Tuning a minibinder against a LytTR-type domain, edit by edit

The target is an HTH LytTR-type domain-containing protein from Eubacteriales; domains of this family typically bind DNA in bacterial gene regulators. The binder is a minibinder of 87 residues.

Target sequence: MKIEFDINEKYQEDKIIICTNKITDELQEFVNKLNNEKNNKIYGYKNDKIFILEENKIETIYSENKKVFIRYENGNIYETKKRIYELENNLPNKFVRISNSEIVNFDKVQNLDFKIVGTIILNFYTDRYTYVSRRYVKKIREYLEI

Starting binder sequence: QITFEAPPGGARSEEQLRNLMIFIKKQAREEIADLRRELRRAERSGSGPASRRRIRRLLREMIEVRRQERQELRQVRALLKEFERQQ

Predicted starting complex, target first:
Amino acid sequence: MKIEFDINEKYQEDKIIICTNKITDELQEFVNKLNNEKNNKIYGYKNDKIFILEENKIETIYSENKKVFIRYENGNIYETKKRIYELENNLPNKFVRISNSEIVNFDKVQNLDFKIVGTIILNFYTDRYTYVSRRYVKKIREYLEI
Amino acid sequence: QITFEAPPGGARSEEQLRNLMIFIKKQAREEIADLRRELRRAERSGSGPASRRRIRRLLREMIEVRRQERQELRQVRALLKEFERQQ
């Protein structure tokens, strides 16, 4: 595949044009990779099935009994094969580690409650909530610039 | 269980405060367990000055974890008593 740039101020938006005489499976896979880079997908396992999960719909990711789970906004829980540290390193900055065992998508956090010394309560839009562990409270304050 | 369900309406409740106490105790227990594992590794790796400094640091950290746990539990218990008084 040959890649060329056509740079001009006249363009109002970026676009990719693929010139081909036939859409092959290889070309379709390449296009799918391009689309997936803008909206990363994670594979979730539940009931012997594999689900393709959208990052922006994940509420939390947590480890329990040496397994890693994803809680989706609809309340469903899926297992992932990835470790917490891999997910922390590869997910967008809105995913913040709040304990040794939990990552939260801050786009899903409705409010933070600071009334109890040494912890922060994170309330989600779904009426669920969790707590920031003591060792991570300073990191969370820095993330929020408070 | 790391994530909890709030009562309808999202208002803080007796259940939420009780769940917080459970979380505080669990967190302290896990931190102590991690520190105990580090302590055992430090004891096995030698008996020199560096090892002794590391051991002393770990012991101080365990004391601090327990102190913070007690402080947090006292505050939650105070909130629970206030909640019950208003019932």

The structures here are computer models and the outcomes are computed from them; nothing has been tested at the bench, so whether any of these designs really binds is unknown.

The site on the target combines a strand surface with the loops and helix beside it. Target Y129 and Y131 offer aromatic surface, and I116 and I121 add greasy surface nearby. Target R128, R134 and R135 bring positive charge, while S101 and S133 are small and polar. The starting binder meets this site in three ways. Its N-terminal loop, residues 2 to 6, runs along the target strand, with backbone hydrogen bonds from F4 to Y129 and from A6 to D127. Its first helix sets L17, L20 and F23 against I116, Y131 and S133, and places Q27 and E31 near the arginines. Its second helix adds Q68 and E72 close to R134.

In what follows, each variant is compared with the current lead, the best design up to that point. A variant predicted to be better becomes the new lead; otherwise its edits are dropped.

1. The first variant carried F4L/E5K/E69L. In the starting binder, F4 packed on target Y129 and Y131 and shared a backbone hydrogen bond with Y129, while E5 formed a salt bridge with R128. E69, on the second helix, had no steady contact. The variant scored about level with the starting design, which stayed the current lead. The binder moved to a different position in the model, and none of the three new residues held a steady contact there. I2 also lost its contacts with Y62, E102 and T130. These losses do not explain the level result, so it says little about any single edit.

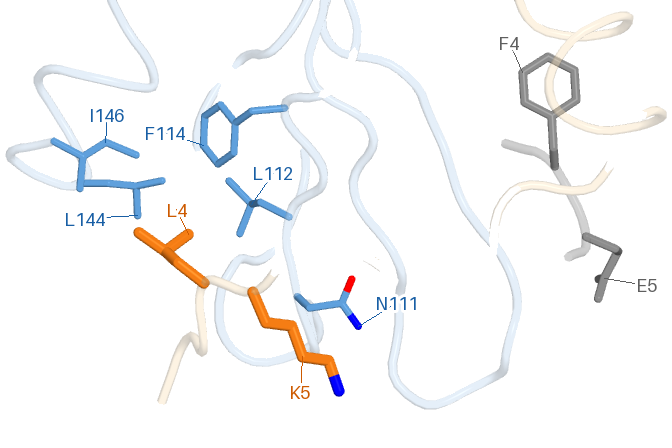
Binder edits F4L and E5K near target N111, L112, F114, L144 and I146, with the old binder laid onto the new pose; the old side chains are gray, the new ones orange and the target's residues blue. Dashes in these pictures mark polar contacts in a single prediction; a bond that most other predictions lack is treated as absent in the text.

2. The next variant made one edit, Q27D, on the first helix. Q27 had packed on target S133 and R134, and its side chain had hydrogen bonded to the backbone of R134. The variant was a far better predicted binder and became the current lead. D27 kept the hydrogen bond to the R134 backbone and added one to S133. Nearby, binder D34 gained a salt bridge with R135, though E72 lost its own with R134. A likely reason is that a negative side chain suits this polar, positively charged corner better than a neutral one.

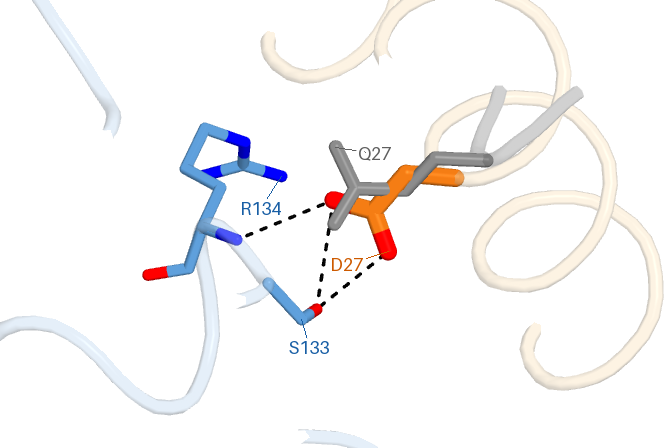
The Q27D edit beside target S133 and R134.

3. Three edits were then added to that lead: Q1G/E31L/Q75E. Q1 had only brushed target E64. E31 had formed salt bridges with R134 and R135, and Q75 had packed on V117 and hydrogen bonded to its backbone. This variant was predicted to bind better than the lead, and all three edits were carried forward. The binder shifted in the model. L31 now packed on N100 and R135, and E75 formed a salt bridge with R134. G1 lay lightly against several residues from Y62 to E102. E75 may partly replace the charge pairing given up at position 31, but the three edits were not separated, so none can be credited alone.

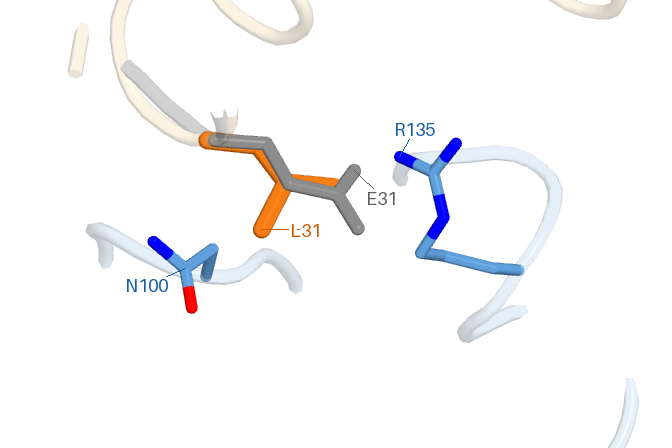
The E31L edit near target N100 and R135, with the old binder laid onto the new pose.

4. The next variant changed only the N-terminal loop, with E5P. In the lead, E5 packed on target R128. The variant came out as a poorer predicted binder, and E5 was kept. P5 made only light contact with D127, R128 and Y129, and the neighboring A6 shifted its packing from Y129 to D127. Proline is uncharged, so the loss of a negative side chain beside R128 may be part of the reason.

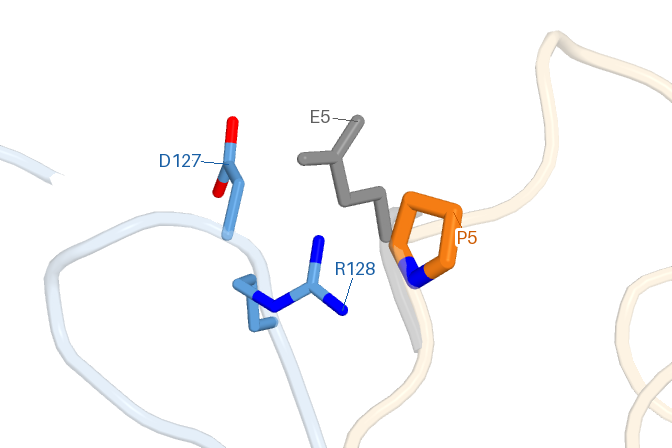
The E5P edit beside target D127 and R128.

5. A single edit on the first helix followed: E30D, which shortens the side chain by one carbon and keeps its charge. E30 had packed on target S101. The variant scored far below the lead, which was left unchanged. D30 only grazed N100 and S101. Elsewhere, Q16 lost its hydrogen bond to K115, L17 its packing on I116, and N19 its packing on Y131, while R12, D27 and E61 picked up new contacts. The shorter side chain may reach S101 less well, but that alone hardly accounts for so large a drop.

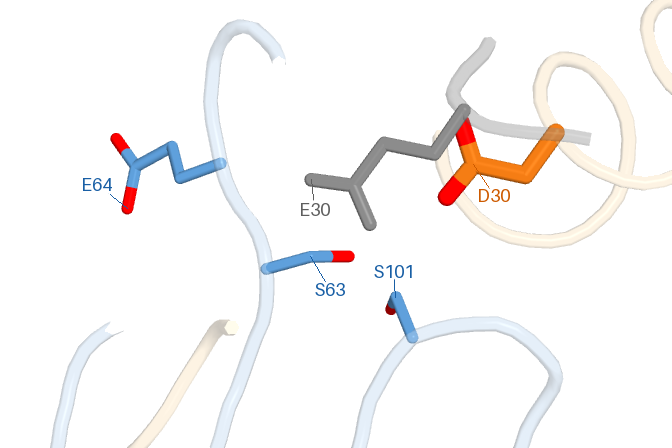
The E30D edit near target S63, E64 and S101.

6. E30D then returned in company, as Q16L/E30D/E72W. In the lead, Q16 hydrogen bonded to target K115, packed on Y129 and made a backbone hydrogen bond to Y131. E30 packed on S101, and E72 packed on R134. Together the edits gave a better predicted binder, and the variant became the current lead. L16 packed on K115, I121 and Y129 and kept the backbone hydrogen bond to Y131. D30 now both packed on and hydrogen bonded to S101, and W72 packed on S133 and R134. Salt bridges from K26 to E64 and from D27 to R135 were lost. The added greasy and aromatic surface may have outweighed them. Since E30D alone had been harmful, its effect seems to depend on its surroundings, but the gain cannot be assigned to either partner.

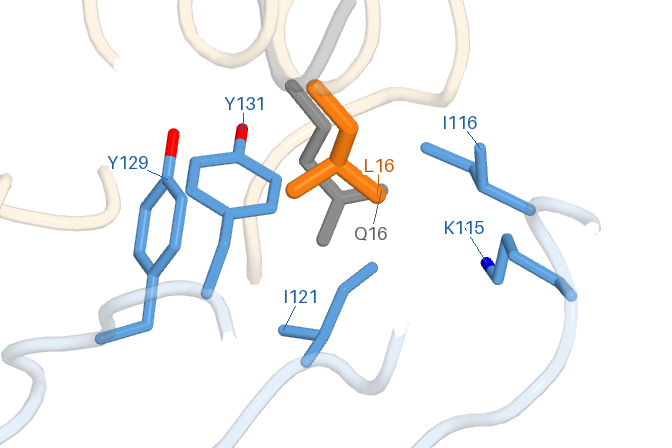
The Q16L edit among target K115, I116, I121, Y129 and Y131.

7. The following variant, M21L/S45A/L58A, changed three binder residues with no steady contact with the target. It ranked about even with the lead, which was kept. The new residues made no steady contact either. The hydrogen bond from T3 to R128 disappeared from the model, with no visible cost. The edits are predicted to be harmless together, as might be expected of positions away from the interface.

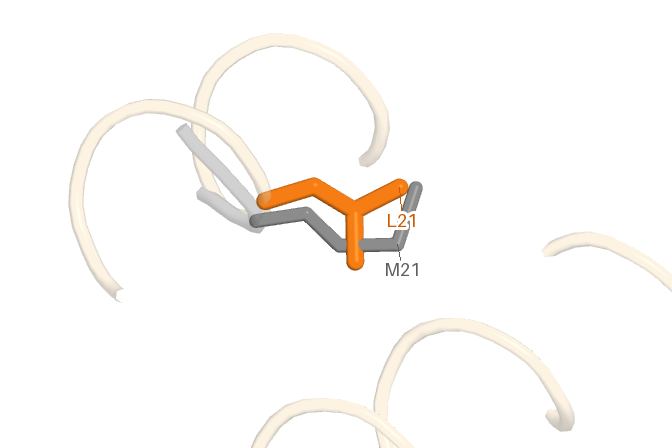
The M21L edit on the binder's first helix, where no target residue is close enough to be drawn.

8. I2L/G48S/Q68M came next. I2 made a backbone hydrogen bond to target T130, G48 touched nothing steadily, and Q68 hydrogen bonded to R135. Little changed in the prediction, and the lead stayed in place. L2 kept the backbone hydrogen bond, S48 remained free of the target, and M68 only grazed R135. G1 also lost its backbone hydrogen bonds to S63 and S101. Because a backbone bond does not rely on the side chain, I2L could plausibly be tolerated; the contacts do not show why the other losses cost so little.

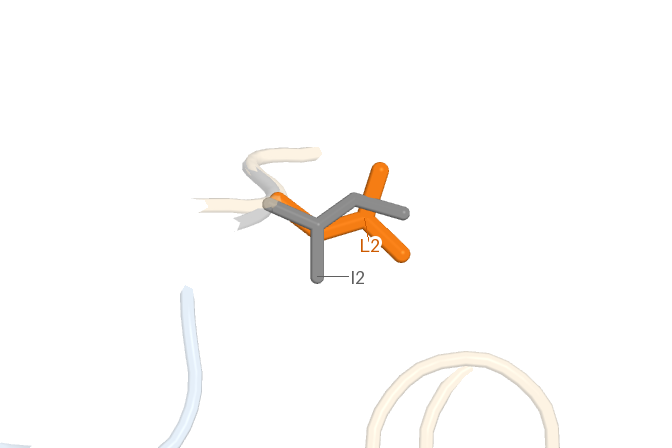
The I2L edit in the binder's N-terminal loop, where no target residue is close enough to be drawn.

9. G1Q/E5D/E15Q combined two loop edits with one at the start of the first helix. G1 made backbone hydrogen bonds to target S63 and S101. E5 lay lightly against D127, R128 and Y129, and E15 lightly against Y129 and Y131. The variant was predicted to bind far worse, and the lead was retained. The model no longer settled on a dependable arrangement of the two proteins, so no new contacts can be read from it. Nor can the blame be divided among the three edits.

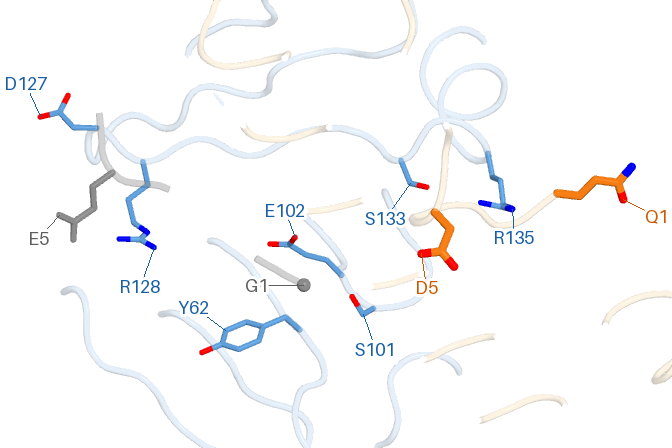
Binder edits G1Q and E5D near target Y62, S101, E102, D127, R128, S133 and R135, with the variant laid onto the earlier design's pose.

10. The next variant was E15Q/L16R/V65W. E15 lightly touched target Y129 and Y131. L16 packed on K115, I121 and Y129, with a backbone hydrogen bond to Y131, and V65 grazed R135. This set was predicted to be very harmful and was not adopted. Again the modeled complex was too uncertain for its contacts to be trusted. One plausible factor is L16R, which would place a positive charge near K115 and against greasy I121, though the other two edits may have contributed.

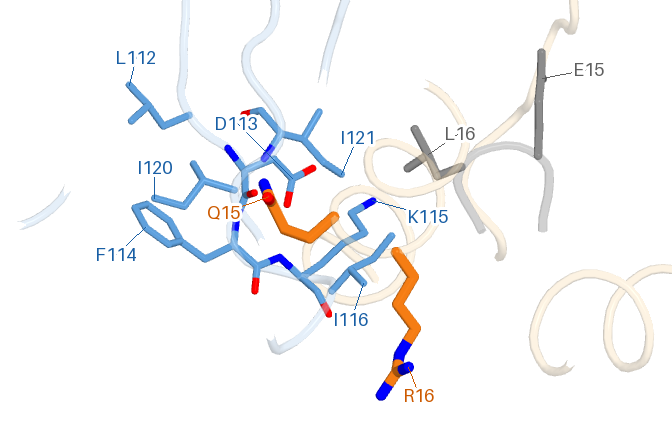
Binder edits E15Q and L16R near target L112, D113, F114, K115, I116, I120 and I121, with the variant laid onto the earlier design's pose.

11. F23V/L31F/L79V exchanged greasy residues for other greasy ones. F23 packed on target Y131, V132 and S133, L31 packed on N100 and R135, and L79 just touched I116. The variant scored far below the lead, which did not change. V23 kept only Y131, F31 kept only R135, and V79 had no steady contact. L20 also lost its packing on I116 and its backbone hydrogen bond to Y131. The smaller side chain at position 23 probably covers less of the target, but the edits were not tested apart.

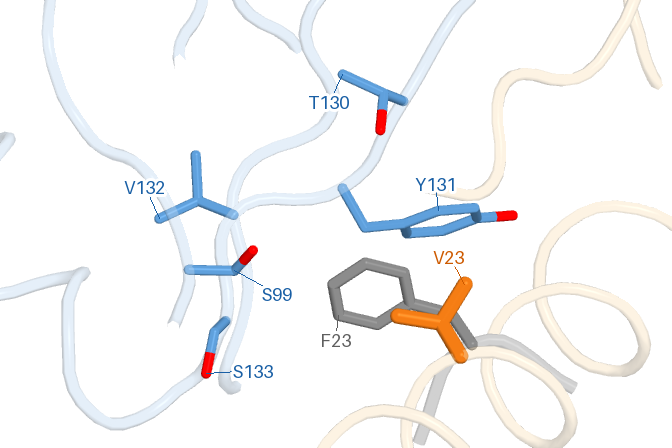
The F23V edit near target S99, T130, Y131, V132 and S133.

12. Position 23 was changed again in N19K/F23N/Q68Y. N19 hydrogen bonded to target Y129 and packed on Y131, F23 packed on Y131, V132 and S133, and Q68 hydrogen bonded to R135. The result was a far poorer predicted binder, so the lead stood. No reliable arrangement emerged from the model. Replacing an aromatic residue with a small polar one at position 23 may have removed useful packing, but N19K and Q68Y could be just as responsible.

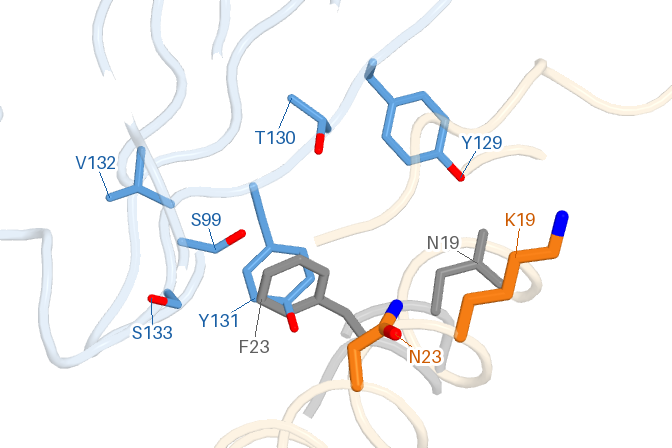
Binder edits N19K and F23N near target S99, Y129, T130, Y131, V132 and S133.

13. V65T was tried alone on the second helix, where V65 only grazed target R135. The prediction was essentially unchanged, and V65 was kept. T65 grazed R135 in the same way. The two side chains are similar in size and the contact is slight, which fits a harmless edit.

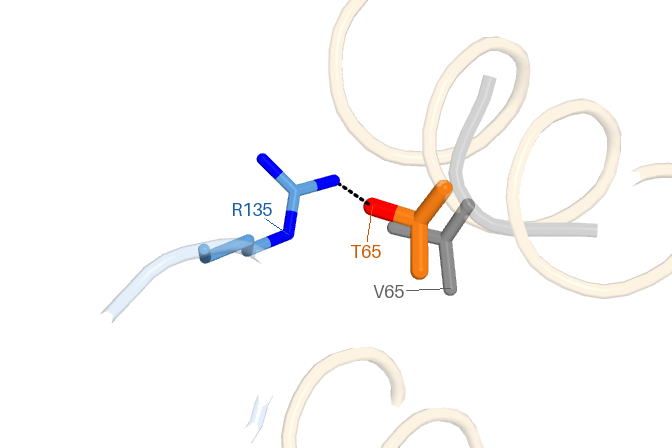
The V65T edit beside target R135.

14. The next variant was E5N/A6F/N19D. E5 lay lightly against target D127, R128 and Y129. A6 shared a backbone hydrogen bond with D127 and packed on Y129, while N19 hydrogen bonded to Y129 and packed on Y131. The variant was predicted to bind far worse and was set aside. Yet the edited positions kept their contacts: F6 even added packing on N123 and D127, and D19 added packing on Y129. The losses were elsewhere, in hydrogen bonds from G1 to S101 and from T3 to R128. The contacts do not explain so large a fall.

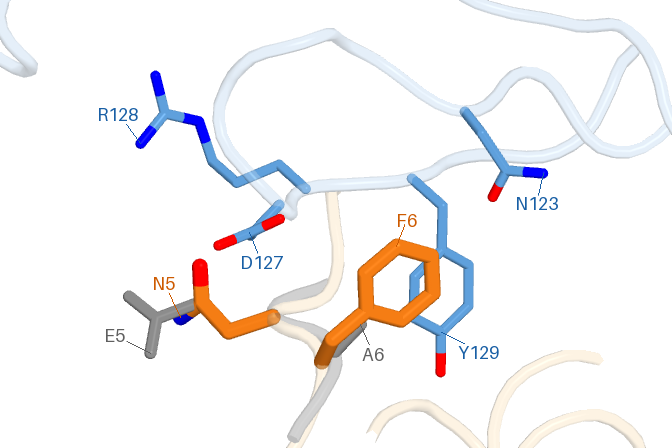
Binder edits E5N and A6F near target N123, D127, R128 and Y129.

15. A6Y/W72L/E75D followed. A6 had the same contacts with target D127 and Y129 as before, W72 packed on S133 and R134, and E75 formed a salt bridge with R134. The variant fell far below the lead, which was kept. The model gave no trustworthy placement, so the new contacts are unknown. Swapping alanine for bulky tyrosine could crowd the loop, and W72L gives up an aromatic surface, but either idea remains a guess.

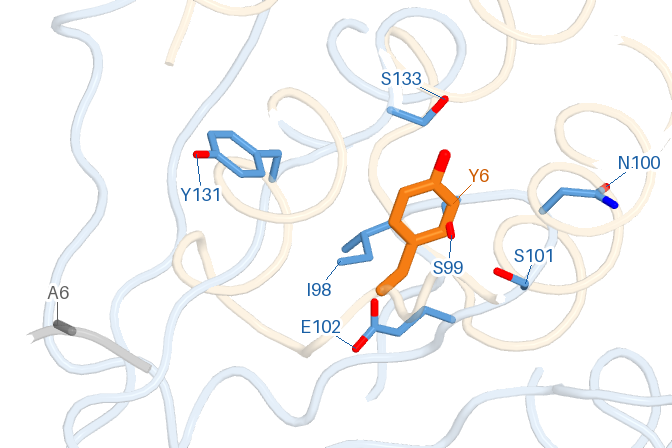
The A6Y edit near target I98, S99, N100, S101, E102, Y131 and S133, with the variant laid onto the earlier design's pose.

16. Q86A changed one residue near the binder's C-terminus that had no steady contact with the target. It made no real difference to the prediction, and Q86 was kept. A86 made no steady contact either, and although T3 lost its hydrogen bond to R128, the ranking held. A position this far from the target would be expected to tolerate such an edit.

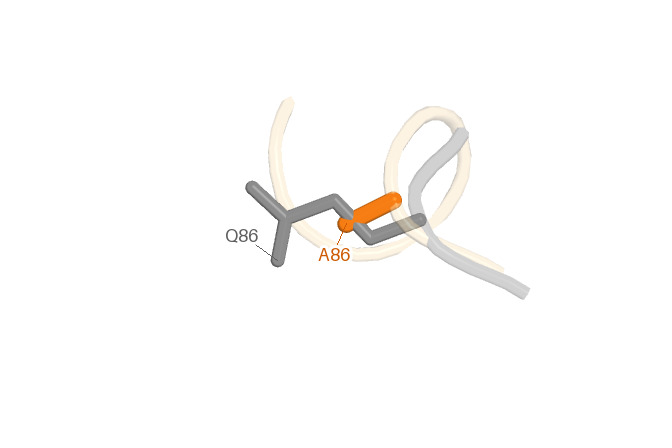
The Q86A edit near the binder's C-terminus, where no target residue is close enough to be drawn.

17. E5P/R18E/Q86A brought back two earlier edits and added one. E5 lightly touched target D127, R128 and Y129, while R18 and Q86 had no steady contact. The variant was predicted to be a far worse binder, and its edits were dropped. The model did not converge on a dependable complex. Q86A had been harmless alone, so suspicion falls on E5P, R18E or the two together; E5P had already been harmful by itself in an earlier lead.

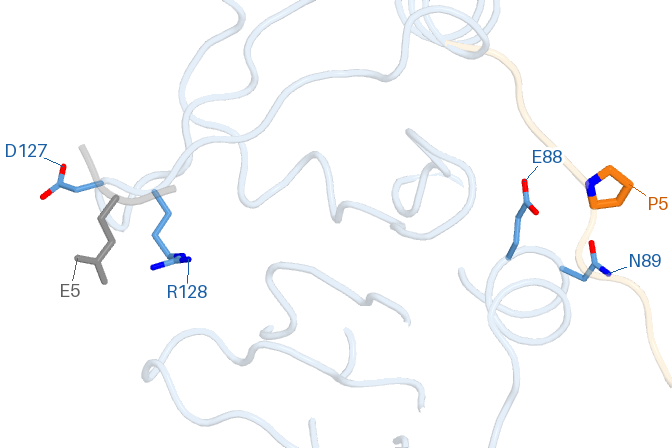
The E5P edit near target E88, N89, D127 and R128, with the variant laid onto the earlier design's pose.

The best design overall is therefore the lead set by Q16L/E30D/E72W, which also carries Q27D and Q1G/E31L/Q75E. It is predicted to bind far better than the starting design.

Final binder sequence: GITFEAPPGGARSEELLRNLMIFIKKDARDLIADLRRELRRAERSGSGPASRRRIRRLLREMIEVRRQERQWLREVRALLKEFERQQ

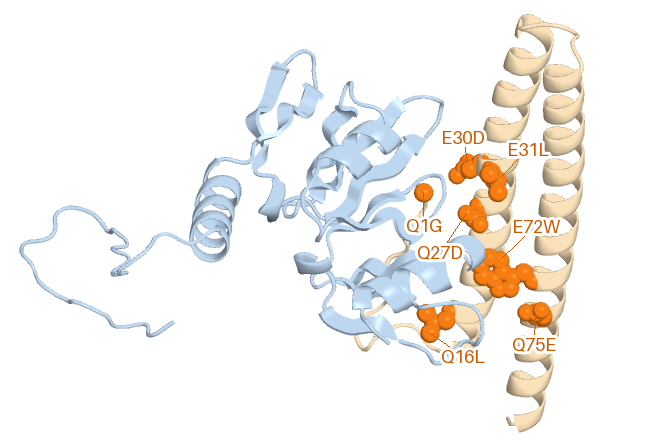
The whole final complex, with the target pale blue, the binder pale orange and the side chains that differ from the starting design shown as orange spheres.

What this target wants from a binder

The predictions favor an N-terminal loop that lies along the target strand, with backbone hydrogen bonds from F4 to Y129 and from A6 to D127. Small A6 is the safer choice, since both variants with a bulky aromatic there did far worse, though always with other edits. At position 5, glutamate is favored over proline.

On the first helix, the predictions favor greasy residues at 16, 17, 20 and 23, facing I116, I121, Y129 and Y131. Phenylalanine at 23 looks valuable, as both replacements came in variants that did far worse, and arginine at 16 is best avoided. Further along, aspartate at 27 is the clearest lesson, because it was tested alone: a short negative side chain suits S133 and R134. Aspartate at 30 was harmful alone but part of a winning set, so it should be judged only in context. Leucine at 31 also came from a winning set.

On the second helix, tryptophan at 72 and glutamate at 75 are favored against S133 and R134, with the caution that neither was tested alone. Positions that barely meet the target, such as 65 and 86, tolerated small edits and offer little to gain. Above all, the predictions favor changing few contact residues at a time: many combined edits there did far worse, and their individual effects remain unknown.